# A minibinder against an Rrf2 family regulator

A tryptophan, set in a helix among nonpolar neighbours, is the landmark of this site. The target is an Rrf2 family transcriptional regulator from the Bacteroidota/Chlorobiota group, and the binder has 63 residues. None of these binders has been made or assayed; every structure and outcome is computed.

Target sequence: MSVFFSRQCEYAIQSIIYLAQKKEGQLTTIKEISSHLKIPFHFLGKIFQKLSRKKLLRSMKGVSGGFCLAKPADEIVLMDIILAVDGPDVMNLCVLGYKECSKTEPCPMHDEWKETKETFFASLNRKNIRAIGKNMKKEGYVGT

Starting binder: PDPLEKFLIQVKRMLKGELTKRALKVFRDMLEFLRQYIDNEMIDELLRMIDEKEEEKRREENQ

This is the structural model for those sequences.
């Protein structure tokens, strides 16, 4: 598991990019998404509940039901998805032992790391999902 | 200013100093995440610099 993003978060991003390629308002089933992206069905169900609660997805029940984006892909940034799945605590993660360093003097990297982390998360707000989908390079599982 | 370019420059600056194994893993994770979605040749340059730093630390462990 990476330091900043969960597997659920990565699956959520892939799913939203896939949905962004659909016609606006087109409903897509979790079964189709699971089959196309090769993501376990149960992971997507749980993830999509989180995304719906955060107004990133809209759902419709029934035979013709499924999911679509709740707002245009050019209004969704990577950080929206990360916050919906992992919550705001992801931005406060102390990956260099930040809180344990409070028992000793902060290392020289303390301020540089804080600034670097802030610009990393700012970079995730710079491009929307529409733009990312146009430029995305994924090894082996996008667009086939 | 472009936050992506600013981030990449900041990582490059920090890689010129001494970093722990944990800091190198953190930067690798950040860069590999961005590489999935963004085509930028500096990301690959920085990943190569991290490879060199991790190799150097491995040699130090075998001293």
């Amino acid at each position: 598991m990476s330091v900043f993003f969960s597997r659920q978060c990565e699956y959520a991003i892939q799913s939203i990019i896939y949905l962004a390629q659909k016609k606006e308002g087109q409903l897509t089933t979790i079964k189709e998404i699971s089959s196309h992206l090769k993501i376990p069905f149960h992971f997507l169900g749980k993830i999509f509940q989180k995304l719906s609660r955060k107004k990133l997805l809209r759902s419709m029940k029934g035979v013709s039901g499924g999911f679509c984006l709740a707002k245009p892909a050019d209004e969704i940034v990577l950080m929206d998805i990360i916050l919906a799945v992992d919550g705001p605590d992801v931005m406060n993660l102390c990956v260099l032992g930040y809180k344990e360093c409070s028992k000793t003097e902060p290392c020289p990297m303390h301020d540089e790391w804080k600034e670097t982390k802030e610009t990393f998360f700012a970079s995730l707000n710079r491009k929307n999902i529409r733009a990312i989908g146009k430029n995305m390079k994924k090894e082996g599982y996008v667009g086939t | 200013p472009d936050p992506l370019e600013k981030f990449l420059i900041q990582v490059k600056r920090m890689l010129k100093g001494e970093l722990t194994k944990r800091a190198l893993k953190v930067f690798r994770d950040m860069l590999e995440f961005l590489r999935q979605y963004i085509d930028n040749e500096m990301i690959d340059e920085l990943l190569r610099m991290i490879d060199e730093k991790e190799e150097e630390k491995r040699r130090e462990e075998n001293q």

Substitutions are always in the binder. Each design is built on and compared with the template, the best design so far.

## Around the tryptophan and the nonpolar patch

Is F27R likely to hurt the interaction with the target? Yes, it is predicted to. In the binder's helix 2, F27 rests against the target's W113, whereas arginine only grazes W113 and V95. A charge probably sits poorly in these nonpolar surroundings.

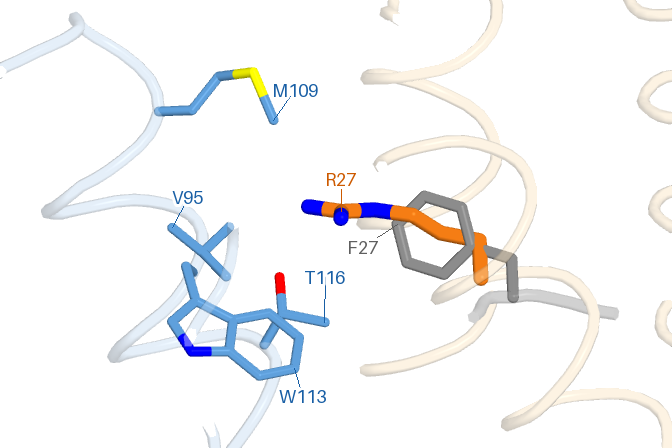
F27R near the target's V95, M109, W113 and T116, with the old side chain gray, the new one orange and target residues blue. Dashes in these pictures mark polar contacts in a single prediction; a bond that most other predictions lack is treated as absent in the text.

Do V26T and Y37R together leave binding unchanged? No, predicted binding goes down. Both lie in helix 2. T26 keeps the target's F4 and V95 but loses V3 and W113. Y37 covers a nonpolar target patch of I13, I17, L78, I132 and M136; arginine retains only L78 and I132, while forming a salt bridge with the target's E10. The bridge apparently cannot repay the lost packing, though either substitution could be responsible.

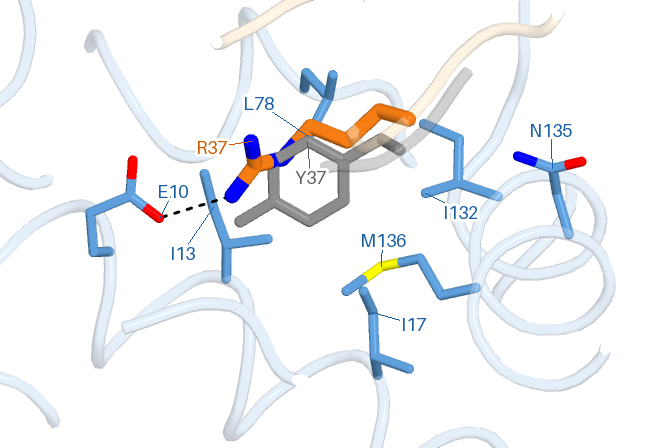
Y37R with the target's E10, I13, I17, L78, I132 and M136.

Is binding lower or higher after L4A and Y37A? Lower, by prediction. In helix 1, shortening L4 nearly removes its contact with the target's S123. A37 reaches only I132 of the patch, although its backbone hydrogen-bonds to the target's N135. Uncovering the patch is the likelier cost, but the pair is not separated.

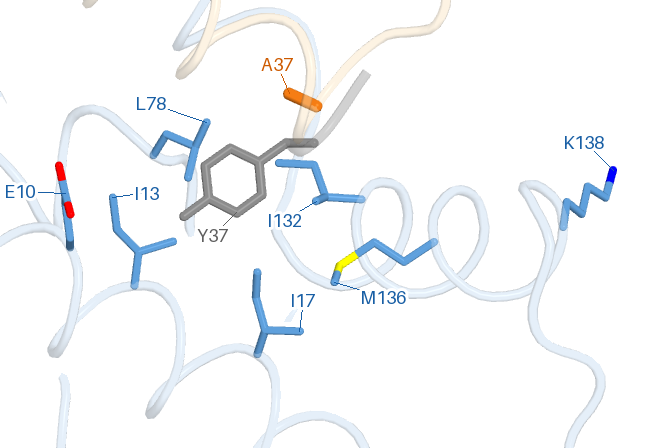
Y37A with the target's I13, I17, L78, I132 and M136.

## Helix 1 and its flanking loops

How do D2R and Q10V affect binding? The predicted effect is unfavourable. Position 2, in the opening loop, goes from skimming the target's R126 to placing a like charge beside it. In helix 1, Q10 hydrogen-bonds to the target's E115 and T119; valine still meets E115 and T116 but offers no polar group. Charge repulsion, or a branched nonpolar residue on a polar surface, could explain the result.

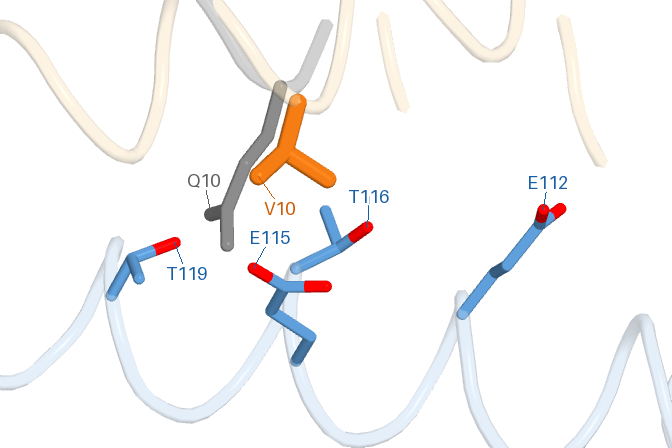
Q10V with the target's E112, E115, T116 and T119.

Do Q10N and Q36R hurt binding? No, they are predicted to help, and both enter the template. N10 stays polar but gives up glutamine's hydrogen bonds here, simply lying against the target's T116. Position 36, in helix 2, only brushes the target's M136 before and after. These contacts do not explain the gain, but they suggest that Q10's hydrogen bonds are dispensable.

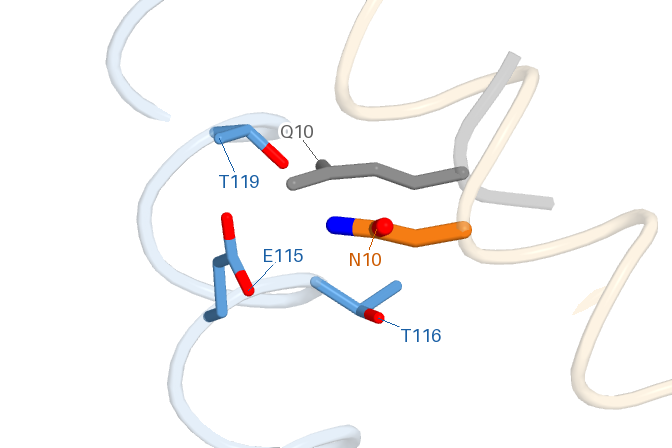
Q10N with the target's E115, T116 and T119.

Is P3V an improvement or a regression? Neither; it is predicted to perform on par, so the template keeps proline. At the start of helix 1, P3 meets the target's A122 and S123, and valine adds T119 and R126. Extra contact at this edge seems to count for little.

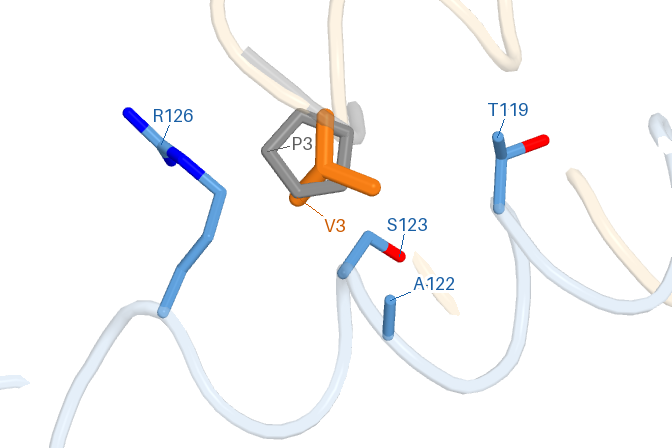
P3V with the target's T119, A122, S123 and R126.

Is E18A likely to weaken the interaction? No, the modelled interaction stays about the same, and the template is retained. E18, in the loop between helices 1 and 2, hardly reaches the target's Y98, and alanine makes no lasting contact. There is probably little here to lose.

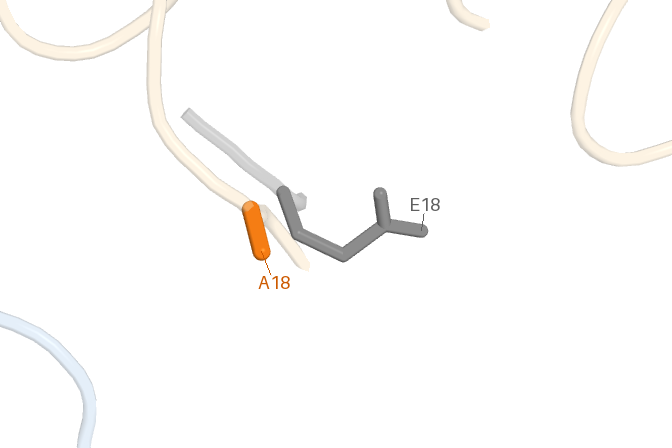
E18A, with no target residue near enough to be drawn.

## Across both helices and the loop beyond

Do K6M and F27L leave binding unchanged? No, predicted binding goes up, and both are carried forward. In helix 1, methionine lies against the target's T119 as lysine does, but without the charge. F27 contacts the target's L96 and W113, while leucine only grazes W113 and T116. Neither substitution can take sole credit. Since leucine and arginine both loosen contact with W113, the F27R result may owe more to charge than to the missing ring.

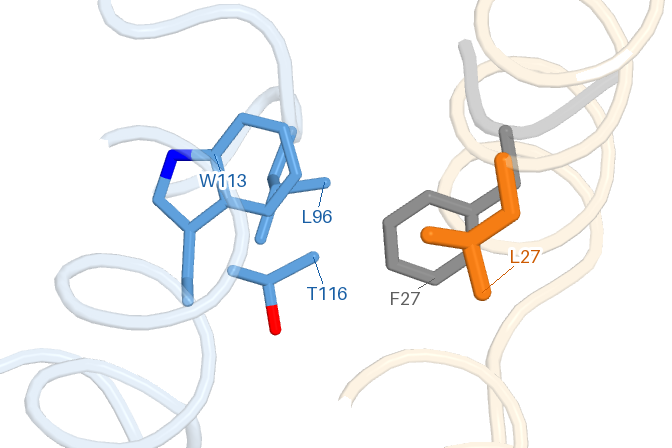
F27L with the target's L96, W113 and T116.

Is binding lower or higher after I38M and D39P? Higher, by prediction, and both join the template. In the loop after helix 2, I38 scarcely meets the target's S123, whereas the longer, flexible methionine settles against L124 and R126. Position 39 goes from brushing the target's K137 to resting on N135. Better reach and a loop stiffened by proline may both contribute.

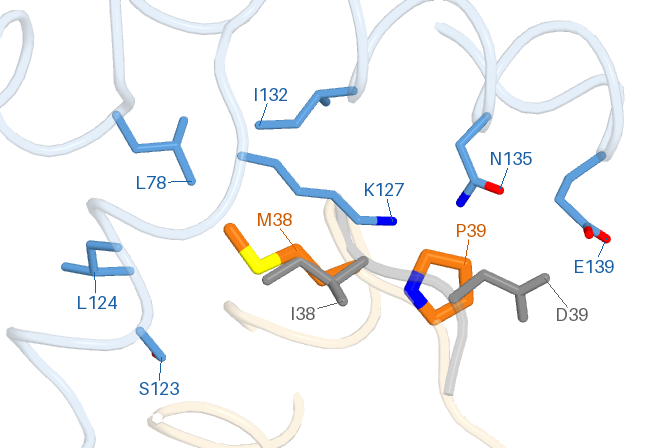
I38M and D39P with the target's L78, S123, L124, K127, I132 and N135.

What does L4M do to binding? The predicted effect is neutral, and leucine stays. L4 touches the target's S123 and R126; methionine keeps only S123. This end of helix 1 appears to accept either nonpolar side chain.

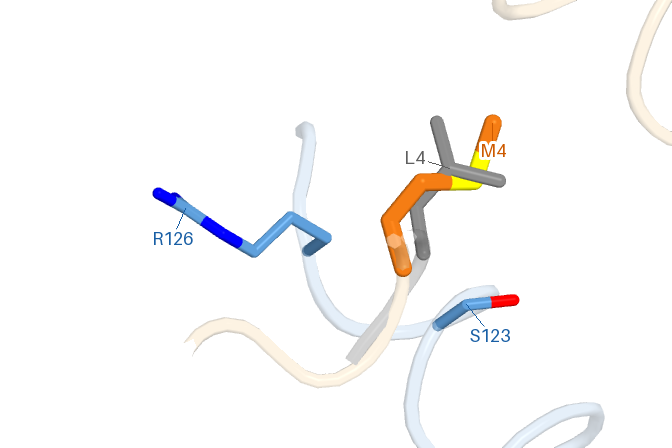
L4M with the target's S123 and R126.

## Against the target's N-terminal loop

Does K25M hurt binding? No, it is predicted to help, and it becomes the template. In helix 2, K25 makes only glancing contact with the target's V3, while methionine packs against it. The binder's D29 also gains a hydrogen bond to the target's S2, and its M38 gains contact with K127. An uncharged, nonpolar side chain plausibly suits the valine better and helps settle this loop.

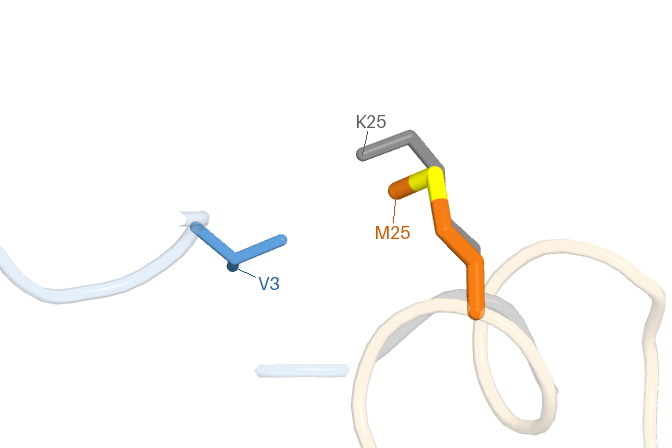
K25M with the target's V3.

Is the design with M25G and V26F an improvement or a regression? A predicted regression. Glycine abandons the target's V3. F26 keeps valine's contacts with the target's V95 and W113 and adds V3, F4 and L93, yet the binder's D29 loses S2 and its M30 loses W113. The ring may crowd its neighbours, or glycine may weaken the helix.

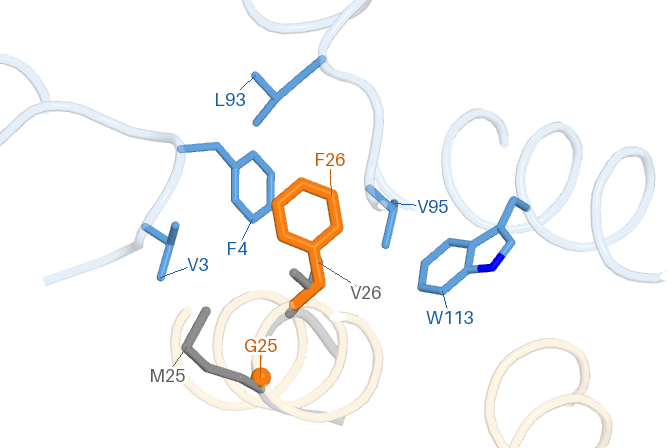
V26F and M25G with the target's V3, F4, L93, V95 and W113.

## The patch, its rim and helix 1

Are D2N and Y37L likely to hurt the interaction? Yes, the prediction is poorer. In this template, D2 forms a salt bridge with the target's R126; neutral asparagine keeps only the packing. L37 holds the target's L78, I132 and M136 but misses I13 and I17, and the binder's M38 loses L124 and R126. Leucine is nonpolar but perhaps too short to span the patch, though D2N may share the cost.

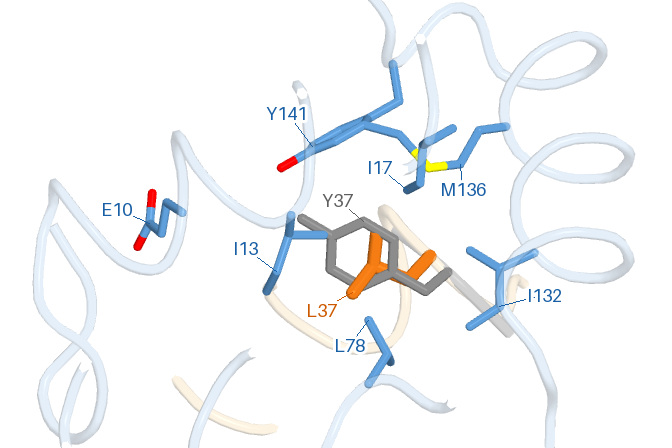
Y37L with the target's I13, I17, L78, I132 and M136.

Do M6L and R36I leave binding unchanged? Essentially yes, by prediction, so neither is kept. Leucine meets the target's T119 just as methionine does. R36, which in this template forms a salt bridge with the target's E10, gives way to an isoleucine that merely skims M136. The bridge seems optional, unless the substitutions offset each other.

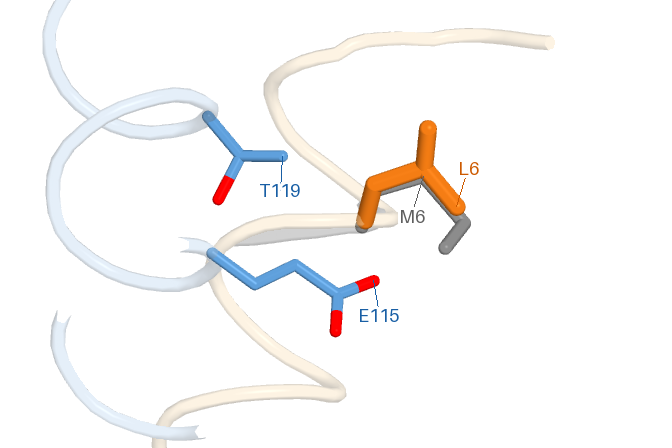
M6L with the target's E115 and T119.

Is binding lower or higher after D2Q? Neither; it is predicted to be much the same, and aspartate stays. Glutamine trades the salt bridge with the target's R126 for a hydrogen bond, so a neutral polar partner appears sufficient. The binder's M38 loses the target's L124 here too, suggesting that this loss alone does not explain the result with D2N and Y37L.

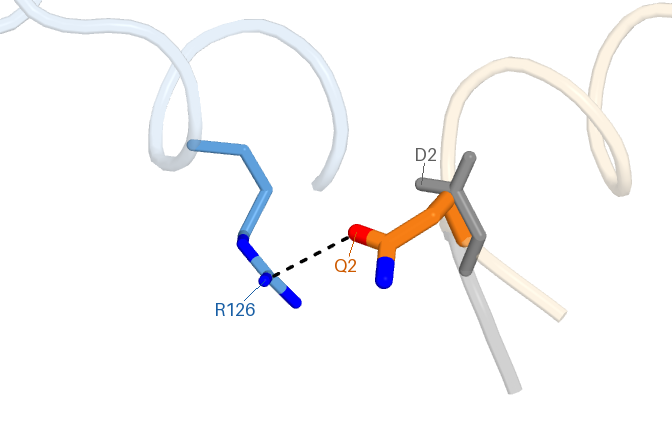
D2Q with the target's R126.

How do D2F and M14I affect binding? Unfavourably, in the prediction, and the template stands. F2 cannot form the salt bridge and hardly touches the target's R126. In helix 1, isoleucine keeps methionine's contacts with the target's E112 and T116 but exchanges W113 for M109. Losing a polar partner for R126, or reach toward the tryptophan, could each be the cause.

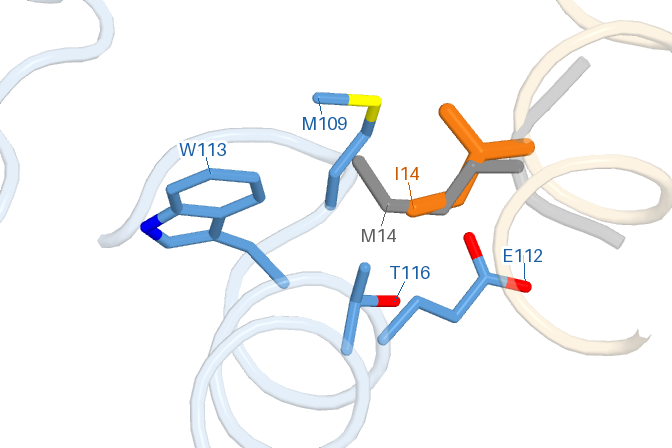
M14I with the target's M109, E112, W113 and T116.

## What this target wants

The best design carries K6M, Q10N, K25M, F27L, Q36R, I38M and D39P. Its predicted binding is far better than the starting binder's, and its modelled interface is confident.

Final binder: PDPLEMFLINVKRMLKGELTKRALMVLRDMLEFLRRYMPNEMIDELLRMIDEKEEEKRREENQ

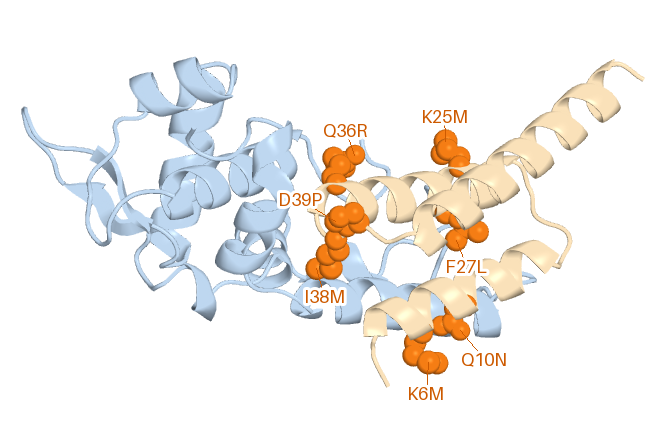
The final complex, with the target pale blue, the binder pale orange and side chains that differ from the start as orange spheres.

The predictions favour a broad nonpolar face. The binder's M14, V26 and M30 surround the target's W113, while F7, M30 and L34 cover F120, and F33 meets F5, I13 and L124. Of these binder positions, only 14 and 26 are varied, so the case for the others rests on contacts. Y37 spans the patch from I13 to M136, and every design replacing it fares worse, though always alongside another substitution.

At the edges, the clearest single gain is methionine at 25, against the target's V3. The predictions also favour, as pairs, M6 with L27, N10 with R36, and M38 with P39. Position 2 suits aspartate or glutamine facing the target's R126, while 3, 4 and 18 tolerate the single substitutions tried.

They argue against arginine at 27 and, less directly, against arginine or phenylalanine at 2, valine at 10, isoleucine at 14, glycine at 25, threonine or phenylalanine at 26, and giving up the ring at 37.